The target was the ribosomal protein eL8/eL30/eS12/Gadd45 domain-containing protein from Mycoplasmatota.

Target sequence: MKNKENILNVLGLSYRARKLVTGYDPVLRVLRANKVDLVFIASDASDRTKDTFSKKCFFYNVPVNYSFNCDELSNSLGKKLVKIVAVCDKGFYSVINKLIEVN

Starting minibinder: SKKKLLKKYKRLMKKLKKTARKLAKNPDNEKLQKKFIRQLEKIAKQAKKIKRKLGIDRGPQAFKYLAGLRKAKGKGRLKLLREIARDQAEGE

This is the structural model for those sequences.
């Protein structure tokens, strides 16, 4: 994926704008509230974690992305041990999706 | 169009959930079992089309459910189908 760095930069901006939710339980809560436009699942998350969020995103009709590992997601946000990221803004989602579509 | 592809996916998912709820109440109904599997197949096909045309990844879950059902036999297949239906009826 050619635009990995650009996508991570947009995630960082989205986080600073308070448009991201991170972490296992907080992301589940916003998924249930139908407030999520896209979920990033760390490529190196446990199989159980991936299975849980794969099933939830399927149920709530939310697209997923598996292209980034825990370190990449964590560093983009200035945090540690970030394995699940929910994008909760249609504007930021649109920007991210365009970067995914290109190339 | 973009809107039509995503709207169709939404409609298919609504239908799946409705069938899942019926199947959870009547798990031995063979007609509902077959309908549920056909709905999963349509959803998998539409998700593939959405990814190809729009780059949007709906995730692997429909394909995973179908792959599991193809491998399972007899009572094991029915048990798996019932588990999938419960998951999609409630969103656990």
């Amino acid at each position: 994926m050619k635009n990995k760095e650009n996508i991570l930069n947009v995630l960082g901006l989205s986080y600073r704008a308070r448009k991201l939710v991170t972490g296992y339980d907080p992301v589940l809560r916003v998924l249930r509230a139908n407030k999520v436009d896209l979920v990033f699942i760390a490529s190196d998350a446990s199989d159980r974690t991936k299975d849980t969020f794969s099933k939830k995103c399927f149920f709530y009709n939310v697209p997923v992305n598996y292209s980034f590992n825990c370190d990449e997601l964590s560093n983009s946000l200035g945090k540690k041990l970030v394995k699940i990221v929910a994008v909760c803004d249609k504007g930021f989602y649109s920007v991210i999706n365009k970067l995914i579509e290109v190339n | 169009s973009k809107k039509k592809l995503l709207k169709k996916y939404k409609r298919l998912m609504k239908k799946l959930k409705k069938t899942a709820r019926k199947l959870a109440k009547n798990p031995d109904n063979e007609k509902l079992q077959k309908k549920f599997i056909r709905q999963l197949e349509k959803i998998a096909k539409q998700a593939k089309k959405i990814k190809r045309k729009l780059g949007i990844d709906r995730g692997p879950q429909a394909f995973k459910y179908l792959a599991g059902l193809r491998k399972a036999k007899g009572k094991g297949r029915l048990k798996l189908l019932r588990e999938i239906a419960r998951d999609q009826a409630e969103g656990e």

Every structure and effect on binding described here is a prediction model's estimate, presumably reasonable but never measured.

The first step made G59I+A62L in the starting binder, the initial reference. Both residues sat in helix 3, where G59 grazed target V64 and A62 rested on target F58. The variant scored far below the reference and could not be placed confidently on the target. There was probably too little room for one or both larger side chains.

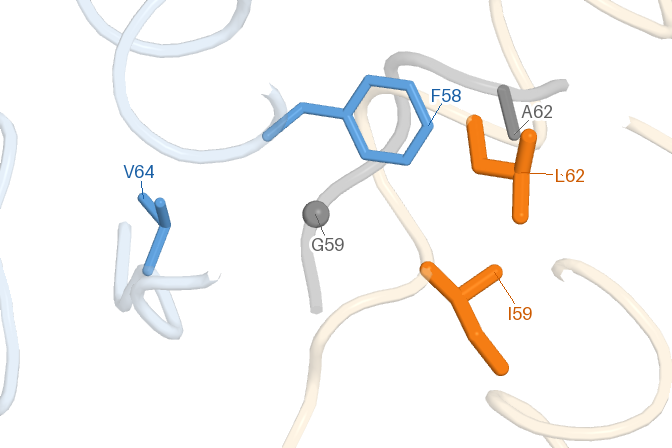
G59I+A62L near target F58 and V64, with old side chains gray, new ones orange and target residues blue. Each close-up shows one of several predicted models, with close polar atoms joined by dashes; the text follows the consensus of the predictions, so the two can differ.

Next, P60Q+E90N replaced a helix 3 proline lying against target Y66 and a helix 4 glutamate brushing target F59. Predicted binding was about unchanged, and the reference was kept. Q60 found no lasting partner, but binder R58 and Q88 gained contacts with target P63 and F59, respectively, perhaps compensating.

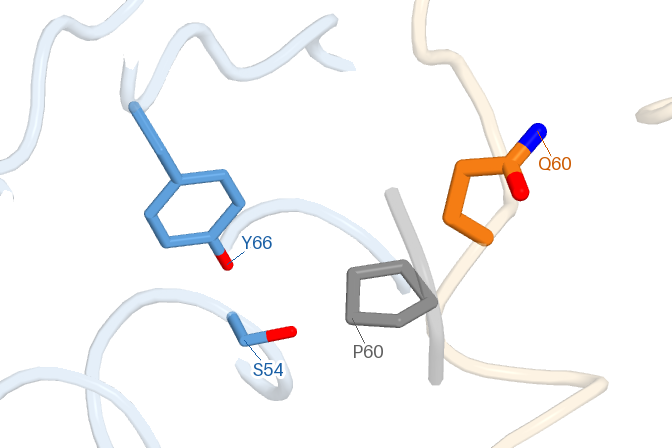
P60Q beside target S54 and Y66.

K10H+D57M altered a helix 1 lysine skimming target N61 and a loop aspartate whose backbone hydrogen-bonded to that of target V64. By the model, binding became far less likely. No reliable arrangement emerged, leaving the cause unclear.

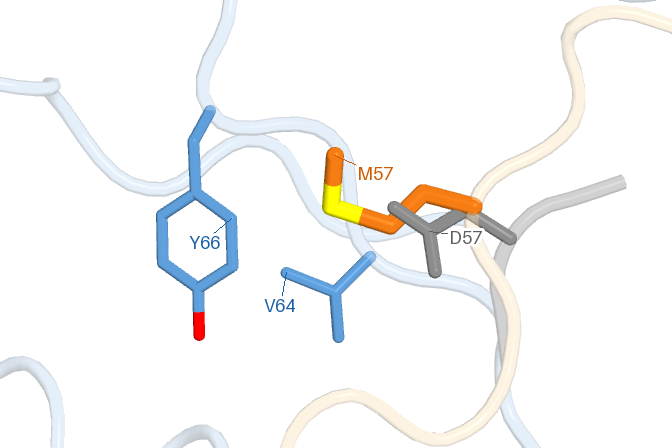
D57M with target V64 and Y66.

I56N+G91V changed two loop residues: I56 leaned on target P63, and the backbone of G91 hydrogen-bonded to target K56. This pair scored below the reference. N56 kept the proline contact and added a hydrogen bond to target Y93, while V91 lost the lysine bond. The new bond may not have repaid that loss and the reduced nonpolar surface at position 56.

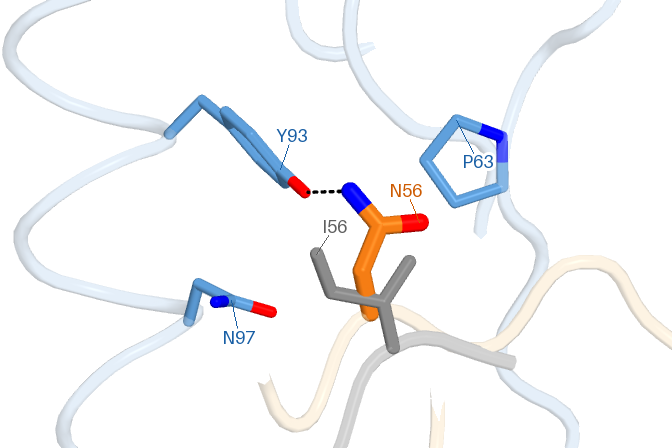
I56N among target P63, Y93 and N97.

Y9V+L40A shortened residues in helices 1 and 2 that lightly touched target F58, with Y9 also near target N61. The design scored far lower and had no dependable placement. These large side chains may have braced the binder's own helices.

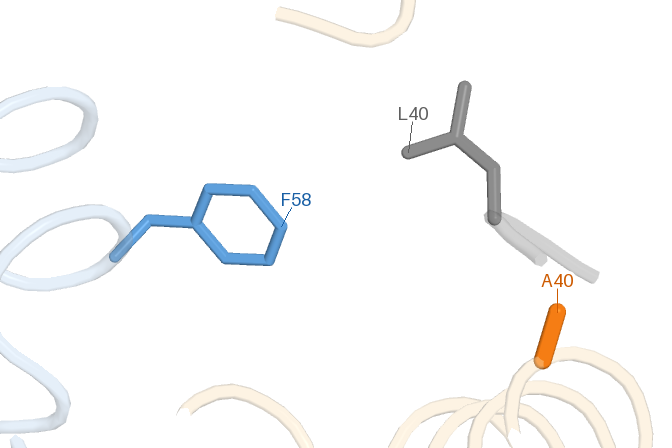
L40A near target F58, with the variant laid onto the reference's pose.

In L54R+Q61K, the helix 2 leucine had grazed target N97 and E101, while the helix 3 glutamine had hydrogen-bonded to target S54 and lain against K55 and F58. The model judged binding much less likely and gave no trustworthy complex. Repulsion between K61 and target K55 was one possible cause.

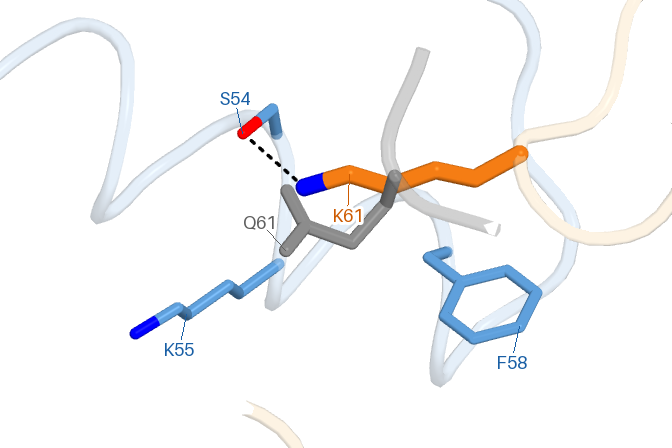
Q61K facing target S54, K55 and F58.

I43F+L54N changed the same peripheral leucine and a helix 2 isoleucine resting on target F58. It scored far below the reference. F43 still met that ring, but the backbone bond from binder D57 to target V64 disappeared, as did the contact of binder P60 with target Y66. The bulkier residue may have shifted the binder, a cost that new contacts elsewhere did not cover.

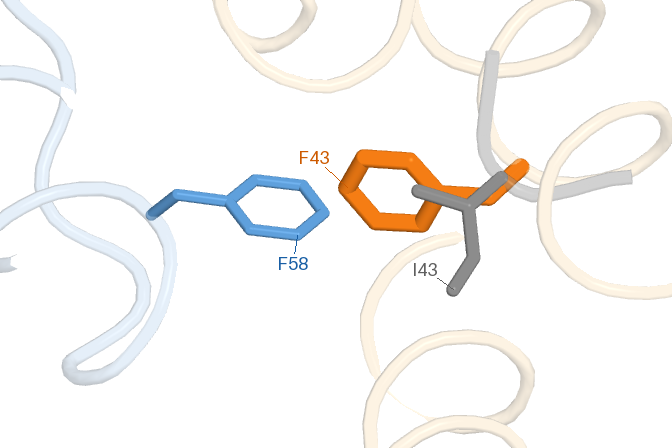
I43F next to target F58.

K2A+D57E replaced the helix 1 lysine salt-bridged to target E101 and the aspartate backbone-paired with target V64. Modelled binding was far less likely. E57 preserved the pairing and also lay against the valine, whereas A2 had no stable contact. The missing salt bridge was a plausible cause, though not tested alone.

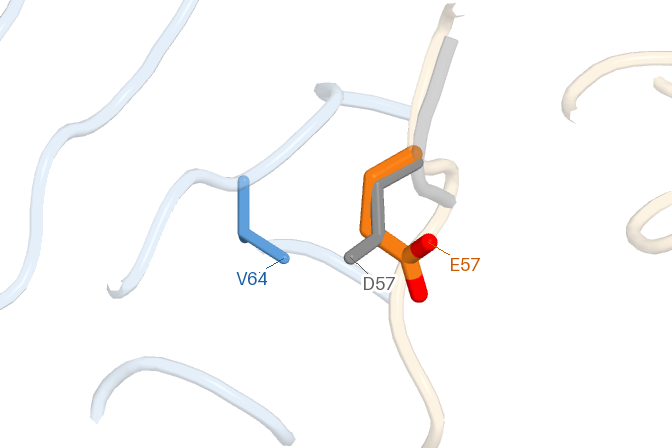
D57E alongside target V64.

I43V+L54I revisited the helix 2 contacts with target F58 and, more faintly, N97 and E101. It scored about level with the reference and was not adopted. V43 still reached the phenylalanine, suggesting that a slightly smaller aliphatic residue sufficed.

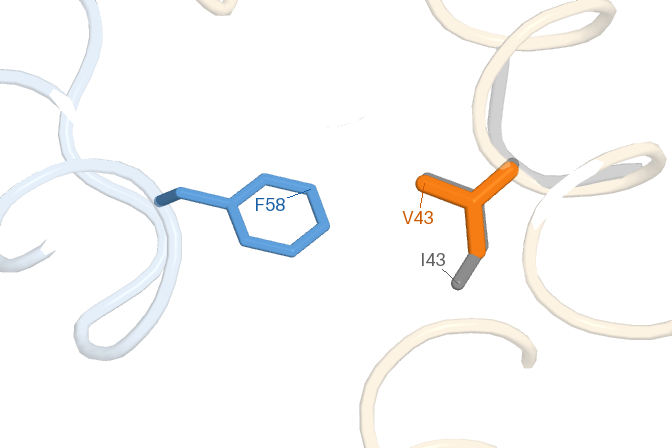
I43V next to target F58.

I56L+Q88F exchanged the loop isoleucine on target P63 and a helix 4 glutamine on target F58. The result fell far below the reference. Without a credible complex, the contacts could not explain why.

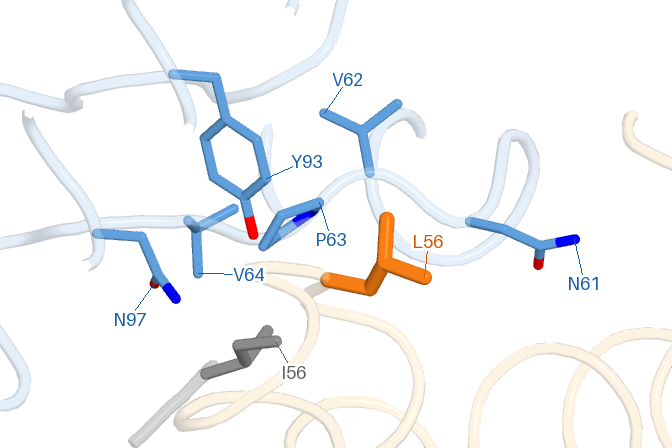
I56L near target P63, Y93 and N97, with the variant superimposed on the reference's pose.

R58I+Q61E replaced a loop arginine hydrogen-bonded to the backbone of target N61 and the glutamine bonded to target S54. Binding was predicted to be about as likely, so the reference stood. I58 settled against target N61 and P63, while E61 lost the serine bond and sat near the negative target D51. Better loop packing may have offset charge repulsion.

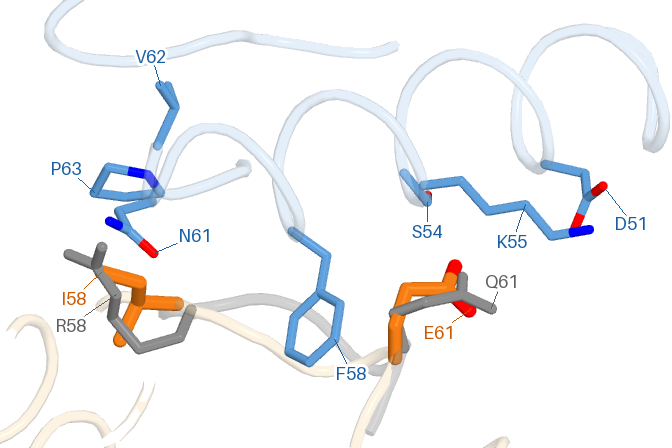
R58I+Q61E with target D51, S54, N61 and P63.

Before K17R+Q88H, the helix 1 lysine lay along target F59 and hydrogen-bonded to its backbone, and Q88 touched target F58. The variant scored lower. R17 retained both interactions and H88 met both phenylalanines, so the contacts offered no clear reason.

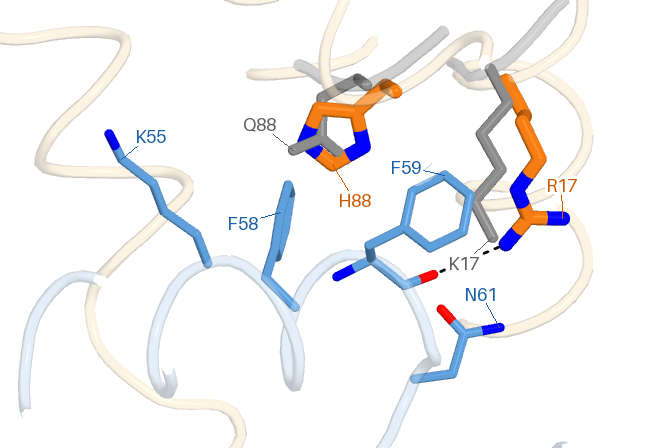
K17R+Q88H around target F58 and F59.

K2Y+G59V substituted the lysine paired with target E101 and the glycine beside target V64. By the model, this design was far less likely to bind, and its position was uncertain. Each substitution echoed an earlier large drop, suggesting a need for charge at position 2, space at position 59, or both.

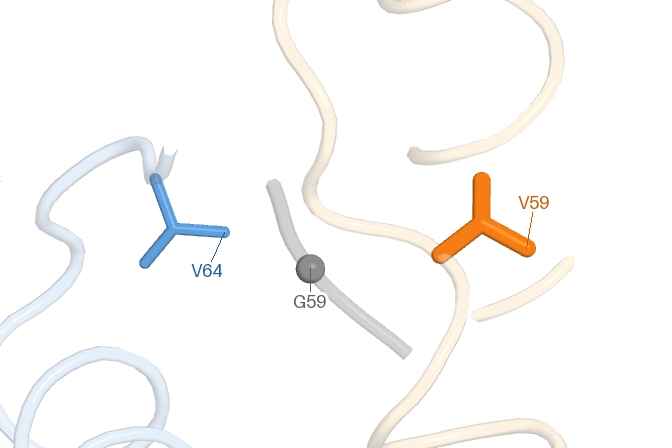
G59V near target V64, with the variant overlaid on the reference's pose.

L54T+E92N changed two marginal contacts, the leucine near target N97 and E101 and the terminal glutamate near target K56. The pair scored above the reference and replaced it. T54 only brushed target E101, while the backbone of N92 hydrogen-bonded to target K56. That bond, or a small polar residue at the interface edge, may have helped.

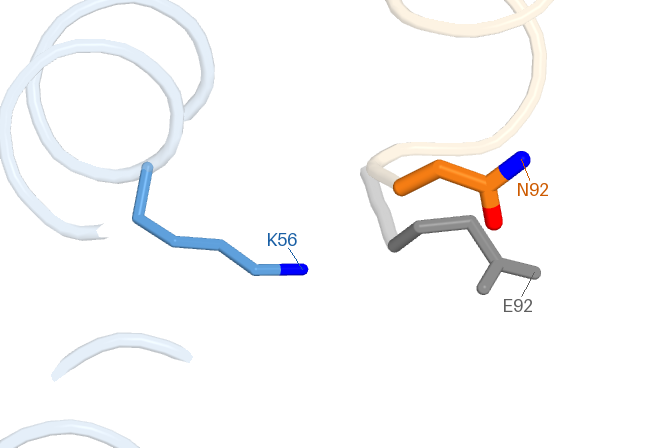
E92N beside target K56.

From this reference, T54D+Q88H altered the threonine near target E101 and the glutamine on target F58. It scored far lower. D54 pressed against the like-charged glutamate, and binder D57, R58 and P60 lost their holds on target V64, N61 and Y66. Repulsion plausibly displaced the loop, although Q88H had also accompanied an earlier decline.

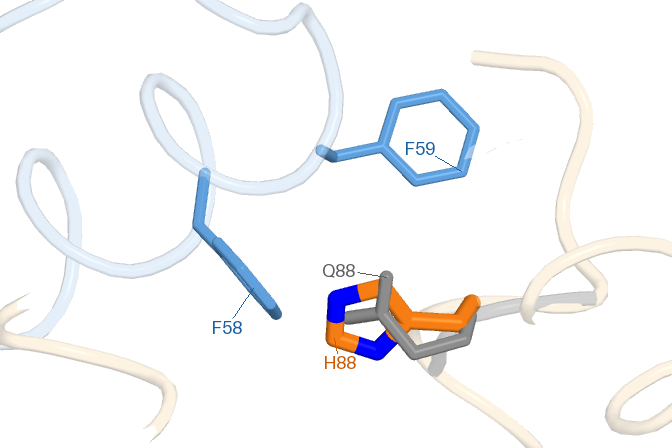
Q88H with target F58 and F59.

I56L+R58Y changed the loop isoleucine, by then touching target P63 and N97, and the arginine bonded to target N61. The model found binding more likely, and this design became the reference. L56 additionally reached target Y93, and Y58 spread across target N61, V62 and P63. Broader packing around the proline probably outweighed the lost hydrogen bond. The result also cast suspicion on Q88F in the earlier I56L+Q88F step.

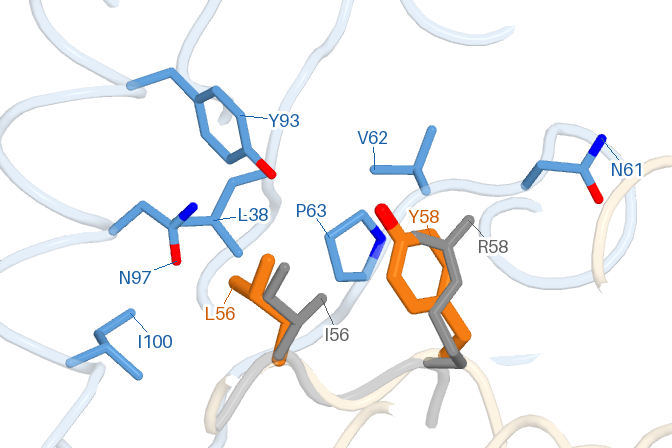
I56L+R58Y amid target N61, V62, P63, Y93 and N97.

M13Q+D87W replaced a helix 1 methionine on target F58 and N61 and a helix 4 aspartate salt-bridged to target K55. It roughly tied with the reference, which was retained. Q13 kept both contacts and hydrogen-bonded to the backbone of target F58, while W87 lay against target K55 and K56. These gains perhaps balanced the lost salt bridge.

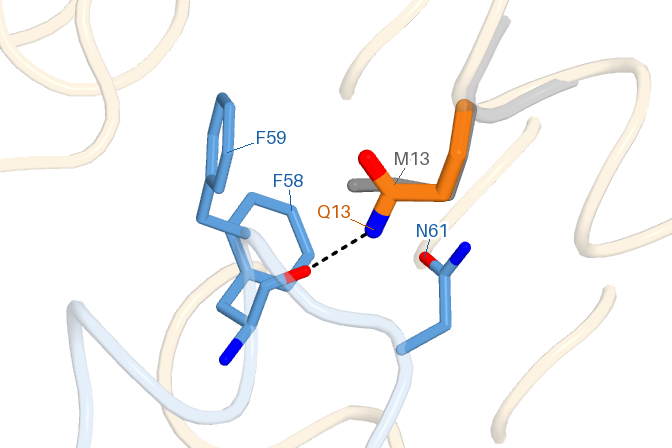
M13Q near target F58, F59 and N61.

G91L+N92L substituted both terminal residues, whose backbones hydrogen-bonded to target K56. Predicted binding hardly moved, and the reference stayed. Neither leucine held a steady contact, implying that these bonds mattered little and that T54 may have contributed more than N92 to their shared gain.

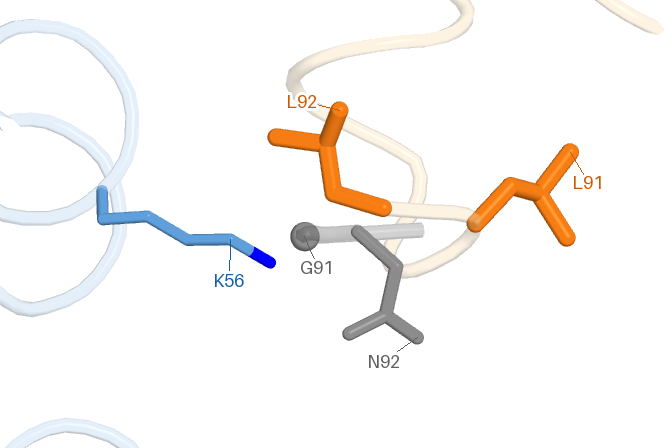
G91L+N92L near target K56, with the old binder laid onto the new pose.

L56F+Y58M exchanged the leucine on target P63, Y93 and N97 and the tyrosine spanning target N61 to P63. The variant scored below the reference. F56 kept the same partners, but M58 missed target V62, and binder P60 lost target V64. Methionine may have covered the target loop less well, or phenylalanine may have crowded it.

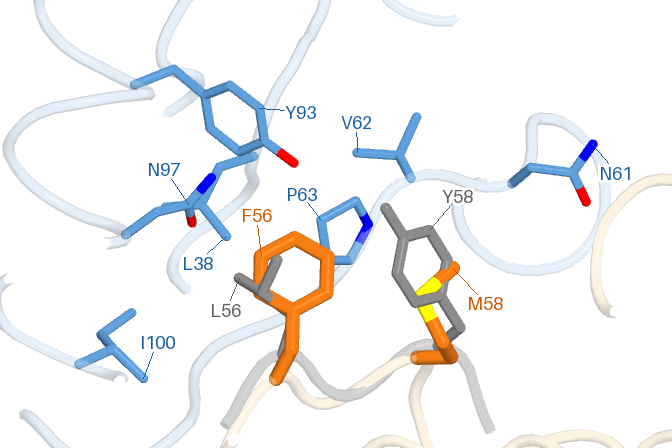
L56F+Y58M among target N61, V62, P63, Y93 and N97.

The best design carried L54T+I56L+R58Y+E92N. It scored far above the start and had a confidently predicted interface.

Final sequence: SKKKLLKKYKRLMKKLKKTARKLAKNPDNEKLQKKFIRQLEKIAKQAKKIKRKTGLDYGPQAFKYLAGLRKAKGKGRLKLLREIARDQAEGN

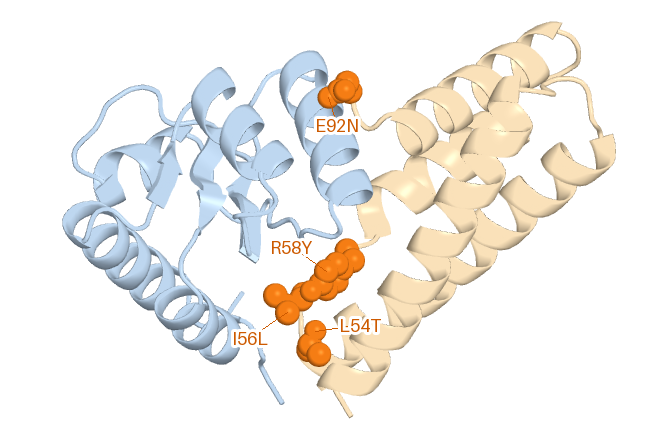
The final complex, with the target pale blue, the binder pale orange and side chains that differ from the start as orange spheres.

The predictions favored a binder that surrounded target F58, here with M13, L16, L40, I43, Q61, A62, Y65 and Q88, and paired the backbone of D57 with target V64. Around target P63, they preferred leucine at binder position 56 together with tyrosine at 58. Near target E101, they favored a positive residue at position 2 and a small, neutral threonine at 54. The best design also kept salt bridges from K64 and D87 to target D51 and K55, while its terminal hydrogen bonds appeared dispensable.

Because substitutions came in pairs, the cautions remained inferences. The predictions argued against bulk at binder positions 59 and 62, aromatic rings at 43 and 88, trimming Y9 and L40 together, and placing like charges together, as with aspartate at 54 beside target E101 or lysine at 61 beside target K55.